Editing a minibinder against Tolumonas Syd

The starting design was a 63-residue minibinder of three helices, set against the Syd protein of Tolumonas. Every structure and binding outcome here was computed, with no experimental measurement behind it.

Target sequence: MADQVICALSDVFARWFAYQQQRGIQVCCPEDELRPSPCRYDAQHPERWKPWSRPEMSDLQNIASALECVFHPAIHAYYGHGYAGQITASFKGLAVTLVQPWNEEDFERLQQNLVAHVLMLRRLKLPITLFLATVSDESRVISLDNETGEVVLEQLGKKKRWVLADSLPAFLQRLSPLAQTAVTPAVPVNLPA

Starting binder sequence: MRKYIKRIMKFWFENPEDFLEEGKELAESGRKEALKFLIEAFEDFPERNEELLEKLKKILEER

Computed backbone of the complex, before any changes:
């Protein structure tokens, strides 16, 4: 399972970035412009980034232990594989934005957010899901079902779910890249700091 | 905080009394690490209720 997720996610990273390049789109990160990340690759153009894969996978075992919960193996690979900025793709016509950490600090924040998410699901007596991606509808999220490993579209705080794929690798393999929207830096890149 | 994670957290943090009760239950059951993660997530949320944050921190300190 973990190897399949890593392979599929690496492929999404590569296909998405190549898609931008083929369309003449320069991939830039506006919201995290000054934060360090291994995603940055060009000292002359620090706003530019590309998805970055860790040499060795990390995991979420610390928060799973803190929650006294066994996480589905797919989530460890999904969040432990690497870093990225905003990655937008289409799943069978549905536009999705993948949640991914930007750097190690952001990976730590993601862990805190996942704990809060799981704790609130438990309080509402809802099945445990782990968020993966967002859609344009702010009340909905794409998540991994922790018990079954299915990828579902769900409404936050509700038990109704729609199965999108039987597994996380299957979901990722069906993603088609979308063009990154144009981003304007807050300060022109040709001005000194 | 990434804006997409922020919208998920905003949904959960709009009902702050649930977090206070959760914090108390975590402390009572001895799950300090989960409580620390919850406090850190809430502390990182820009629109957080500061009074609630301080109550959660006191609960952690008392345990």
């Amino acid at each position: 399972m973990a190897d399949q997720v890593i392979c599929a996610l690496s492929d999404v990273f590569a296909r998405w970035f190549a898609y931008q390049q083929q369309r003449g789109i320069q991939v830039c990160c506006p919201e995290d412009e000054l934060r360090p990340s291994p995603c940055r690759y060009d000292a002359q153009h620090p706003e530019r980034w590309k998805p970055w894969s860790r040499p060795e996978m990390s995991d979420l075992q610390n928060i799973a232990s803190a929650l006294e919960c066994v996480f589905h193996p797919a989530i460890h690979a999904y969040y432990g594989h690497g870093y990225a900025g905003q990655i937008t793709a289409s799943f069978k016509g549905l536009a999705v934005t993948l949640v991914q950490p930007w750097n190690e600090e952001d990976f730590e924040r993601l862990q805190q957010n996942l704990v809060a998410h799981v704790l609130m699901l438990r309080r509402l007596k809802l099945p445990i899901t782990l968020f993966l991606a967002t859609v344009s509808d702010e009340s909905r999220v794409i998540s991994l079902d922790n018990e079954t490993g299915e990828v579902v579209l769900e409404q936050l705080g509700k038990k109704k779910r729609w199965v999108l794929a039987d597994s996380l690798p299957a979901f990722l393999q069906r993603l088609s890249p979308l063009a990154q929207t144009a981003v304007t830096p807050a300060v022109p890149v040709n001005l000194p700091a | 905080m990434r804006k997409y994670i922020k919208r998920i957290m905003k949904f959960w943090f709009e009902n702050p009394e649930d977090f206070l009760e959760e914090g108390k239950e975590l402390a009572e059951s001895g799950r300090k690490e989960a409580l620390k993660f919850l406090i850190e997530a809430f502390e990182d949320f820009p629109e957080r209720n500061e009074e609630l944050l301080e109550k959660l921190k006191k609960i952690l300190e008392e345990r």

The binder lay along the target helix that includes Gln112 through Leu124. Its first helix also reached neighboring strands and loops, with Ile8 against the target's Phe131 and Trp12 among the target's His117, Met120, Leu121 and Leu124. Its second helix presented glutamates to the target's Arg123, and its third rested Phe37 and Leu38 on a largely nonpolar surface.

The first step was E22M, and the predicted outcome was a gain of affinity. The binder's Glu22 had touched the target's Leu119 and formed a salt bridge with Arg123. Methionine gave up the bridge and lay against Leu119 and Met120, suggesting that covering this hydrophobic patch was worth more than the charge pair. This became the working design, the baseline for subsequent edits.

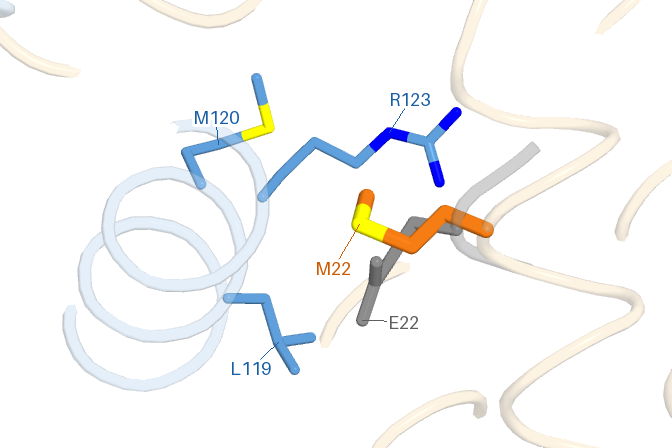
E22M beside Leu119, Met120 and Arg123, with the old side chain gray, the new one orange and target residues blue. These views use one predicted model apiece and draw its polar contacts as dashes; a bond that most other predictions lack is treated as absent in the text.

Carrying Y4I, the binder was predicted to bind about as well as the working design. Isoleucine lost the tyrosine's hydrogen bond to the target's Gln86 but still touched Thr97 and Thr134, so that bond appeared dispensable. The edit was not kept.

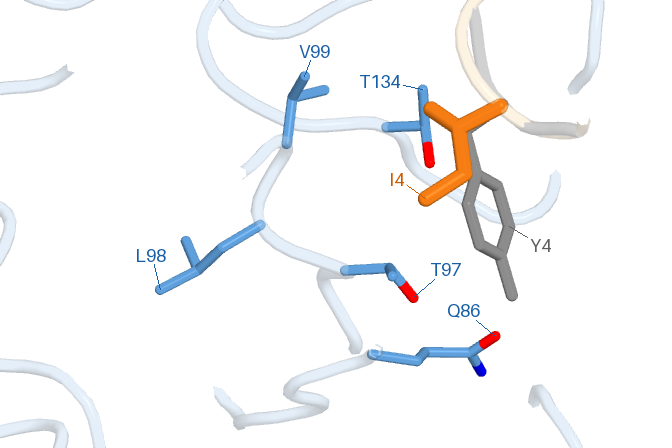
Y4I with target residues including Gln86, Thr97 and Thr134.

Introducing R7K+F19K+F37L greatly decreased predicted affinity. The binder's Arg7 had hydrogen-bonded to the target backbone, Phe19 had touched Met120, and Phe37 had spanned Ile63, Ala66, Gln112 and Val115. The variant could not be placed reliably on the target, leaving no new contacts to interpret and no single edit to blame. It was dropped.

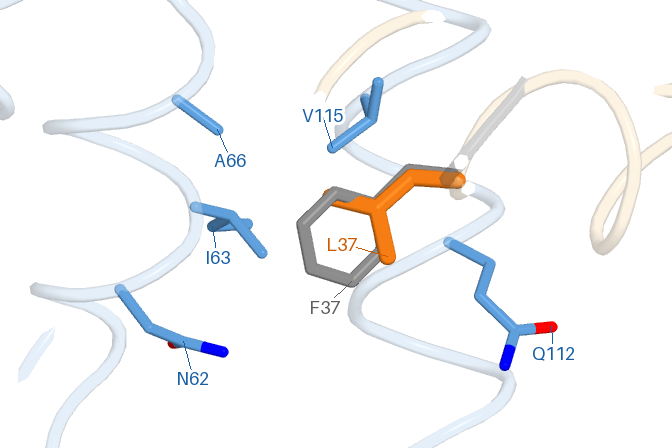
F37L with the target's Asn62, Ile63, Ala66, Gln112 and Val115.

F19R+E40Y+A41L was computed to be strongly unfavorable and was also dropped. The binder's Arg19 no longer held the target's Met120, Tyr40 lost the glutamate's hydrogen bond to Gln112, and Leu41 only grazed the surface where alanine had fitted. Lost hydrophobic contact, lost bonding or extra bulk could each have contributed.

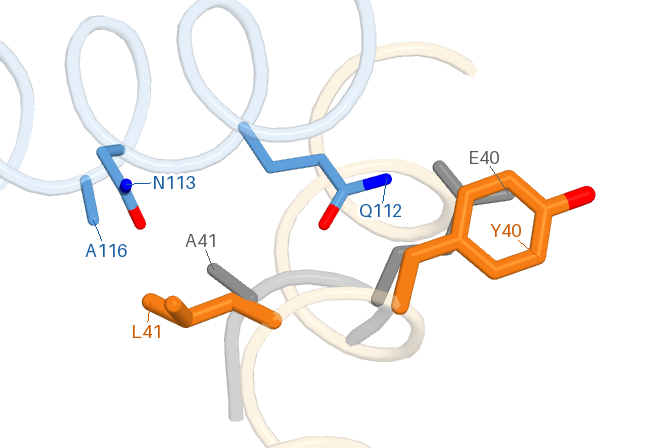
A41L and E40Y near the target's Gln112, Asn113 and Ala116.

Y4K+I8Y+W12Y rendered the binder far less potent in the prediction and was set aside. The binder's Lys4 retained only the target's Thr134, and Tyr8 left Phe131 for Val141 and Leu156. Tyr12 still hydrogen-bonded to His117 but did not reach Leu121 or Leu124. With so much of the first helix changed, the cost could not be apportioned.

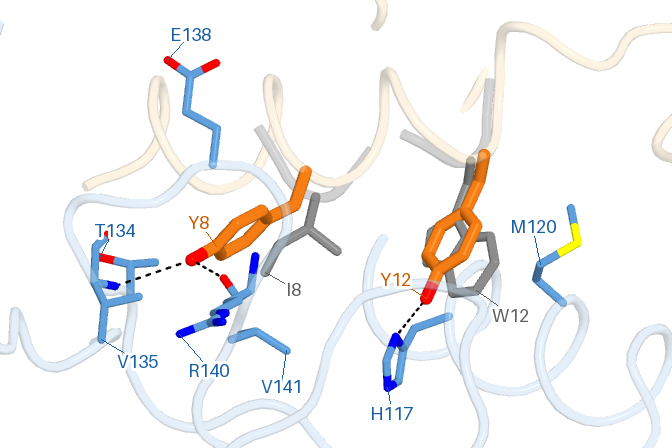
W12Y and I8Y with target residues including His117, Met120 and Val141.

With M9H, predicted binding weakened sharply, so methionine stayed. The binder's Met9 had rested against the target's Asn113, whereas histidine hardly reached it and the whole binder settled differently. A flexible, unbranched side chain may fit here in a way that a rigid polar ring cannot.

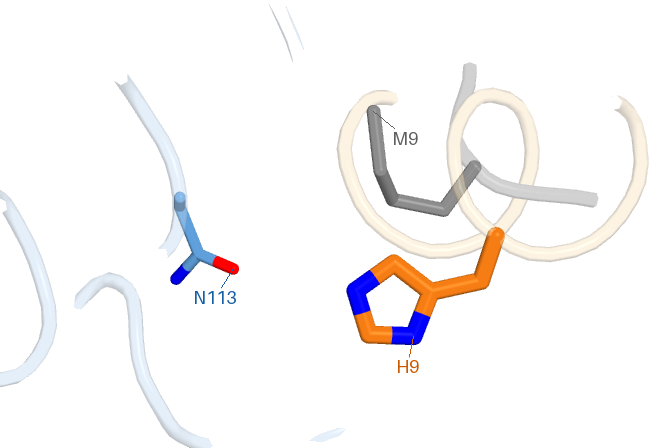
M9H beside the target's Asn113, with the old binder superimposed on the new pose.

For M22D, the predicted outcome was a large loss of affinity, and the edit was discarded. Aspartate touched the target's Arg123 but abandoned Leu119 and Met120, and the binder's Glu25 lost its salt bridge to Arg123. Both acidic residues had now fared worse than methionine, supporting the inference that this position needed nonpolar reach.

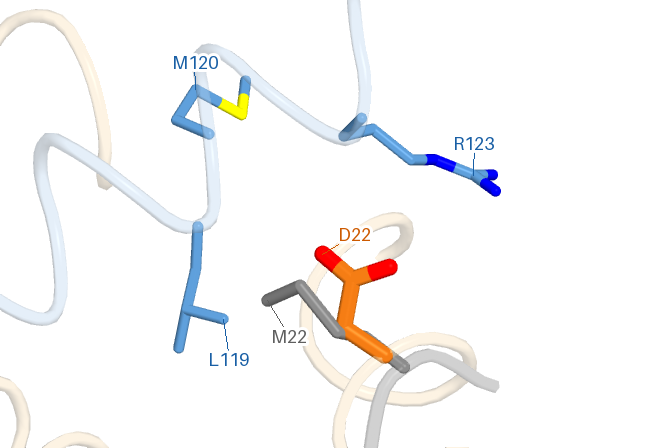
M22D with the target's Leu119, Met120 and Arg123.

Carrying I5P+M22L+R31E, the binder was expected to bind worse than the working design, which stayed unchanged. The binder's Pro5 kept the target's Val99 but lost Asn113, and proline can distort a helix. Leu22 met Arg123 instead of the hydrophobic patch. Glu31 gained a salt bridge with Arg122 but put a negative charge near Glu68, trading one repulsion for another. Their separate effects remained unknown.

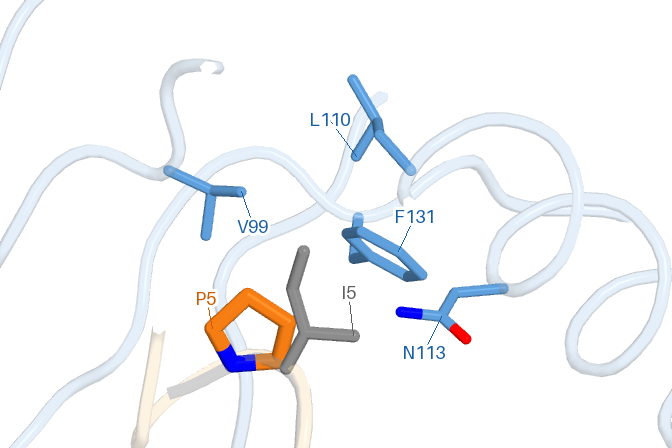
I5P with the target's Val99, Leu110, Asn113 and Phe131.

Introducing W12K greatly decreased predicted affinity, so tryptophan remained. Lysine preserved the hydrogen bond to the target's His117 and the contact with Met120, but lost Leu121, Leu124 and Gly157. The bond was evidently not enough, and a charged group probably suited these nonpolar surroundings poorly.

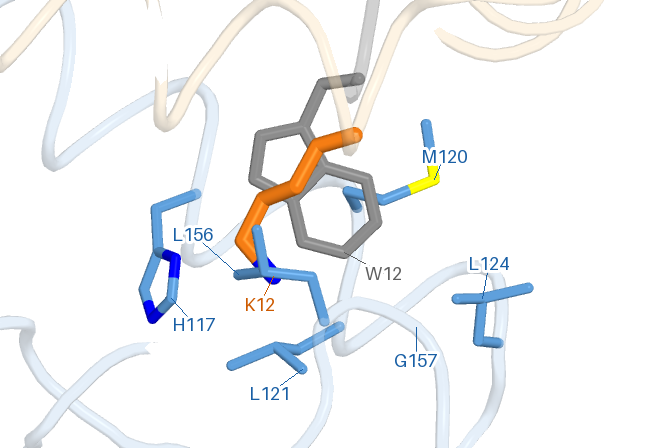
W12K with target residues including His117, Met120, Leu121 and Leu124.

I8Y+D18E+E40D was predicted to be strongly unfavorable and was not adopted. The binder's Glu18 gained a salt bridge to the target's Arg123, while the shorter Asp40 lost the hydrogen bond to Gln112. Tyr8 touched His117 and Leu156 as well as Phe131, and the binder moved on the target. Tyrosine may have been too bulky, although neither variant containing it tested it alone.

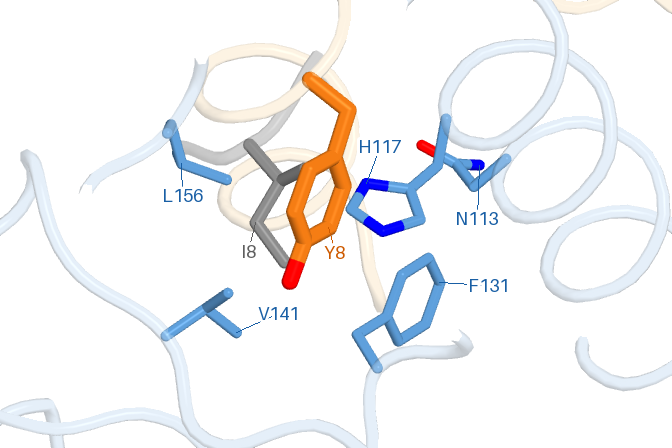
I8Y with target residues including His117, Phe131 and Leu156.

E21I left the binder less potent in the prediction and was not kept. The binder's Glu21 had only brushed the target's Arg123, and isoleucine made no consistent contact, so direct interactions explained little. The loss of the binder's Glu25 salt bridge to Arg123 may have mattered.

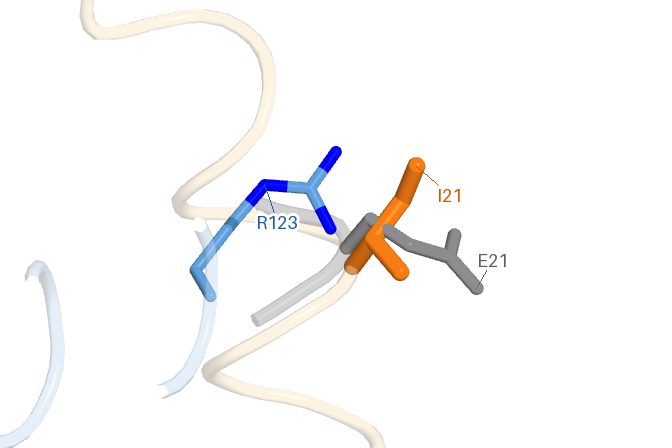
E21I near the target's Arg123.

With W12L, predicted binding held roughly steady, and the working design kept its tryptophan. Leucine touched the target's His117 and Met120 but lost the hydrogen bond and the reach to Leu121, Leu124 and Gly157. Lysine had lost those same three neighbors, kept the bond and fared far worse. The comparison suggested that hydrophobic character mattered more here than ring size or hydrogen bonding.

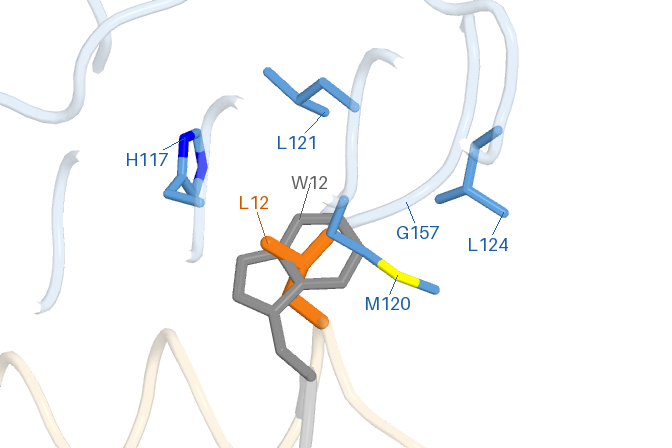
W12L with the target's His117, Met120, Leu121, Leu124 and Gly157.

For I5V+F37Y+L38F, the predicted outcome was a gain of affinity. The binder's Tyr37 retained the phenylalanine's contacts and added a hydrogen bond to the target's Asn62. Phe38 kept Ala116 and Leu119 while extending to Met120, and Val5 exchanged Val99 for Phe131. The added bond and broader nonpolar coverage were plausible contributors, though no edit was isolated. All three joined E22M in the working design.

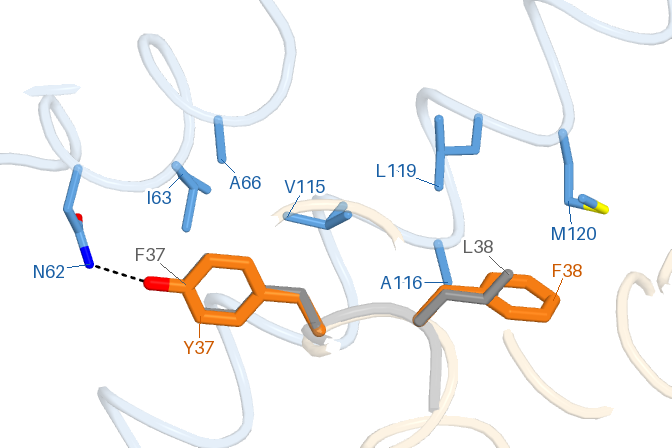
F37Y and L38F with target residues including Asn62, Ala66, Leu119 and Met120.

Carrying R7Q, the binder was predicted to bind much like the new working design. Glutamine stayed against the target's Glu138 but lost the arginine's hydrogen bond to the Val135 backbone, apparently at little cost. The edit was not retained.

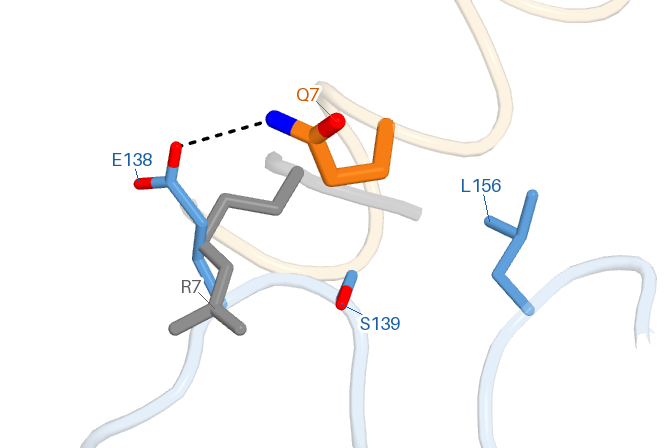
R7Q near the target's Glu138, Ser139 and Leu156, with the old binder superimposed on the new pose.

Introducing Y4I+M9I+E40Q greatly decreased predicted affinity, and the variant was dropped. The binder's Ile4 traded the target's Gln86 for Thr134, Ile9 kept Asn113 and added His117, and Gln40 preserved the hydrogen bond to Gln112. These modest changes did not account for so large a loss.

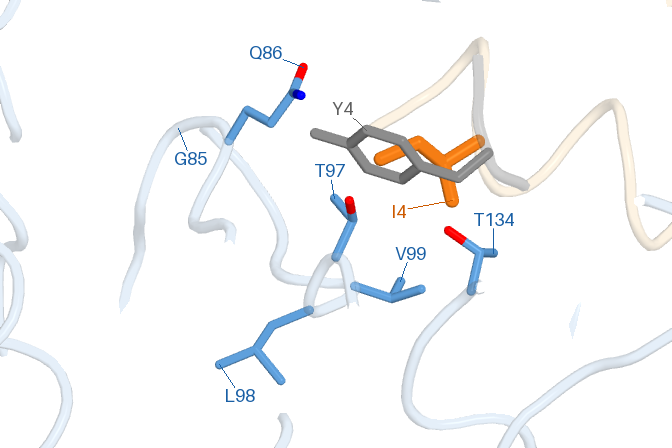
Y4I with target residues including Gln86, Thr97 and Thr134.

D18R was computed to be about neutral and was not kept. In this working design, the binder's Asp18 formed a salt bridge with the target's Arg123. Arginine still touched that residue but placed like charges together. The tolerated reversal suggested that this pairing contributed little, perhaps because water screened it.

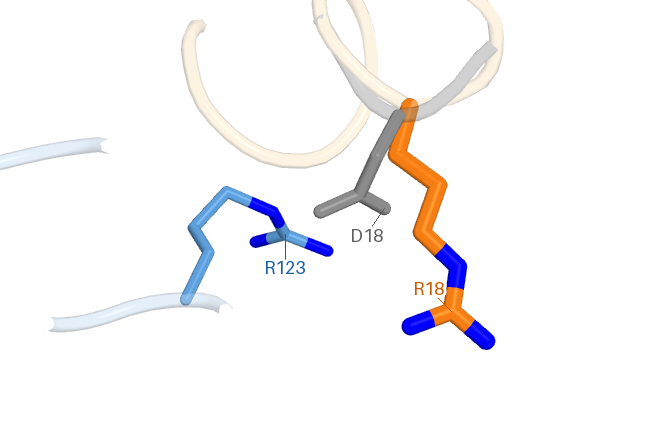
D18R beside the target's Arg123.

Y4I+R7N+E40Q left the binder about equally potent in the prediction and was not adopted. The binder's Ile4 again touched the target's Thr97 and Thr134, Gln40 kept its bond to Gln112, and Asn7 hydrogen-bonded to Glu138 instead of Val135. Since Y4I and E40Q were tolerated here, M9I became the likeliest cause of the earlier loss, unless R7N compensated. Isoleucine's branching near the backbone may have fitted position 9 poorly.

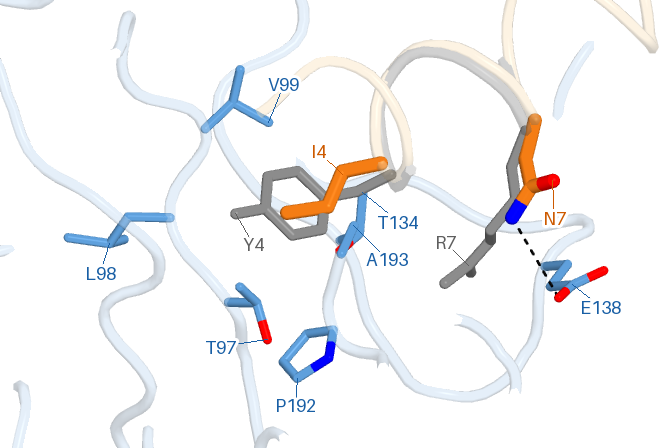
Y4I and R7N with target residues including Thr97, Thr134 and Glu138.

With V5F, predicted binding held about steady, so valine stayed. Phenylalanine left the target's Asn113 and Phe131 for Val99, Arg109 and Leu110. The larger ring appeared to swap one patch for another without net benefit.

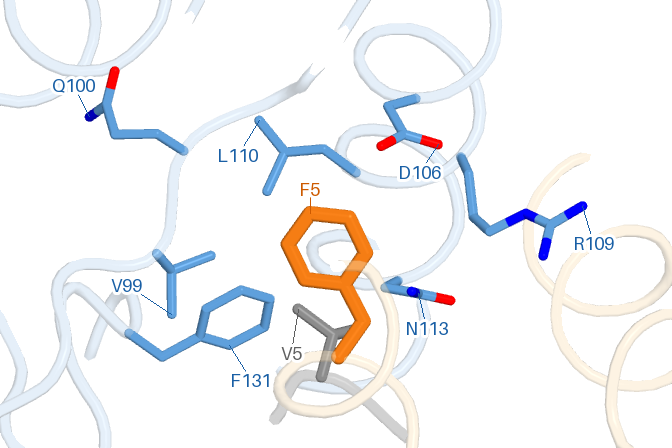
V5F with target residues including Val99, Arg109, Leu110, Asn113 and Phe131.

The best design overall carried I5V+E22M+F37Y+L38F. It was predicted to bind far better than the starting design, and its interface was modelled with confidence.

Final binder sequence: MRKYVKRIMKFWFENPEDFLEMGKELAESGRKEALKYFIEAFEDFPERNEELLEKLKKILEER

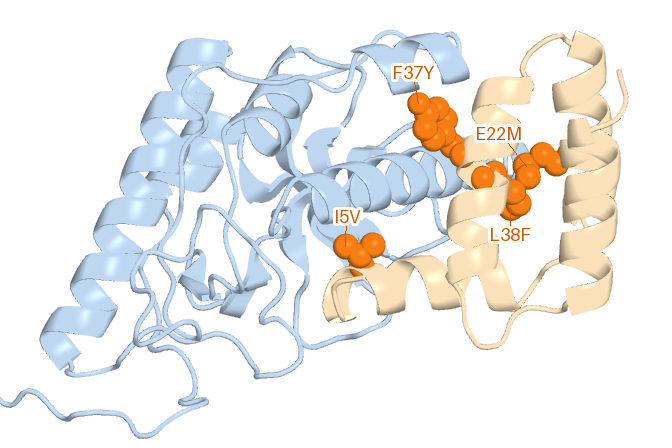
The final complex, with the target pale blue, the binder pale orange and side chains that differ from the start shown as orange spheres.

For this target, the predictions favor nonpolar coverage of the helix face around Ala116, Leu119 and Met120. On the binder, that means methionine at position 22, a hydrophobe such as tryptophan or leucine at 12, and methionine at 9 against the target's Asn113. They also favor Tyr37, reaching the target's Asn62, and Phe38, though only as a set with Val5. Weaker evidence from combined edits supports keeping the binder's Ile8, Phe19 and small Ala41, with glutamate or glutamine at 40 to bond with the target's Gln112.

Binder positions 4, 5, 7 and 18 appear more forgiving, while Glu21 seems worth retaining. The predictions argue against lysine at 12, acidic residues at 22, histidine and probably isoleucine at 9, and, less certainly, tyrosine at 8. Above all, they discourage giving up hydrophobic contact for the sake of a salt bridge.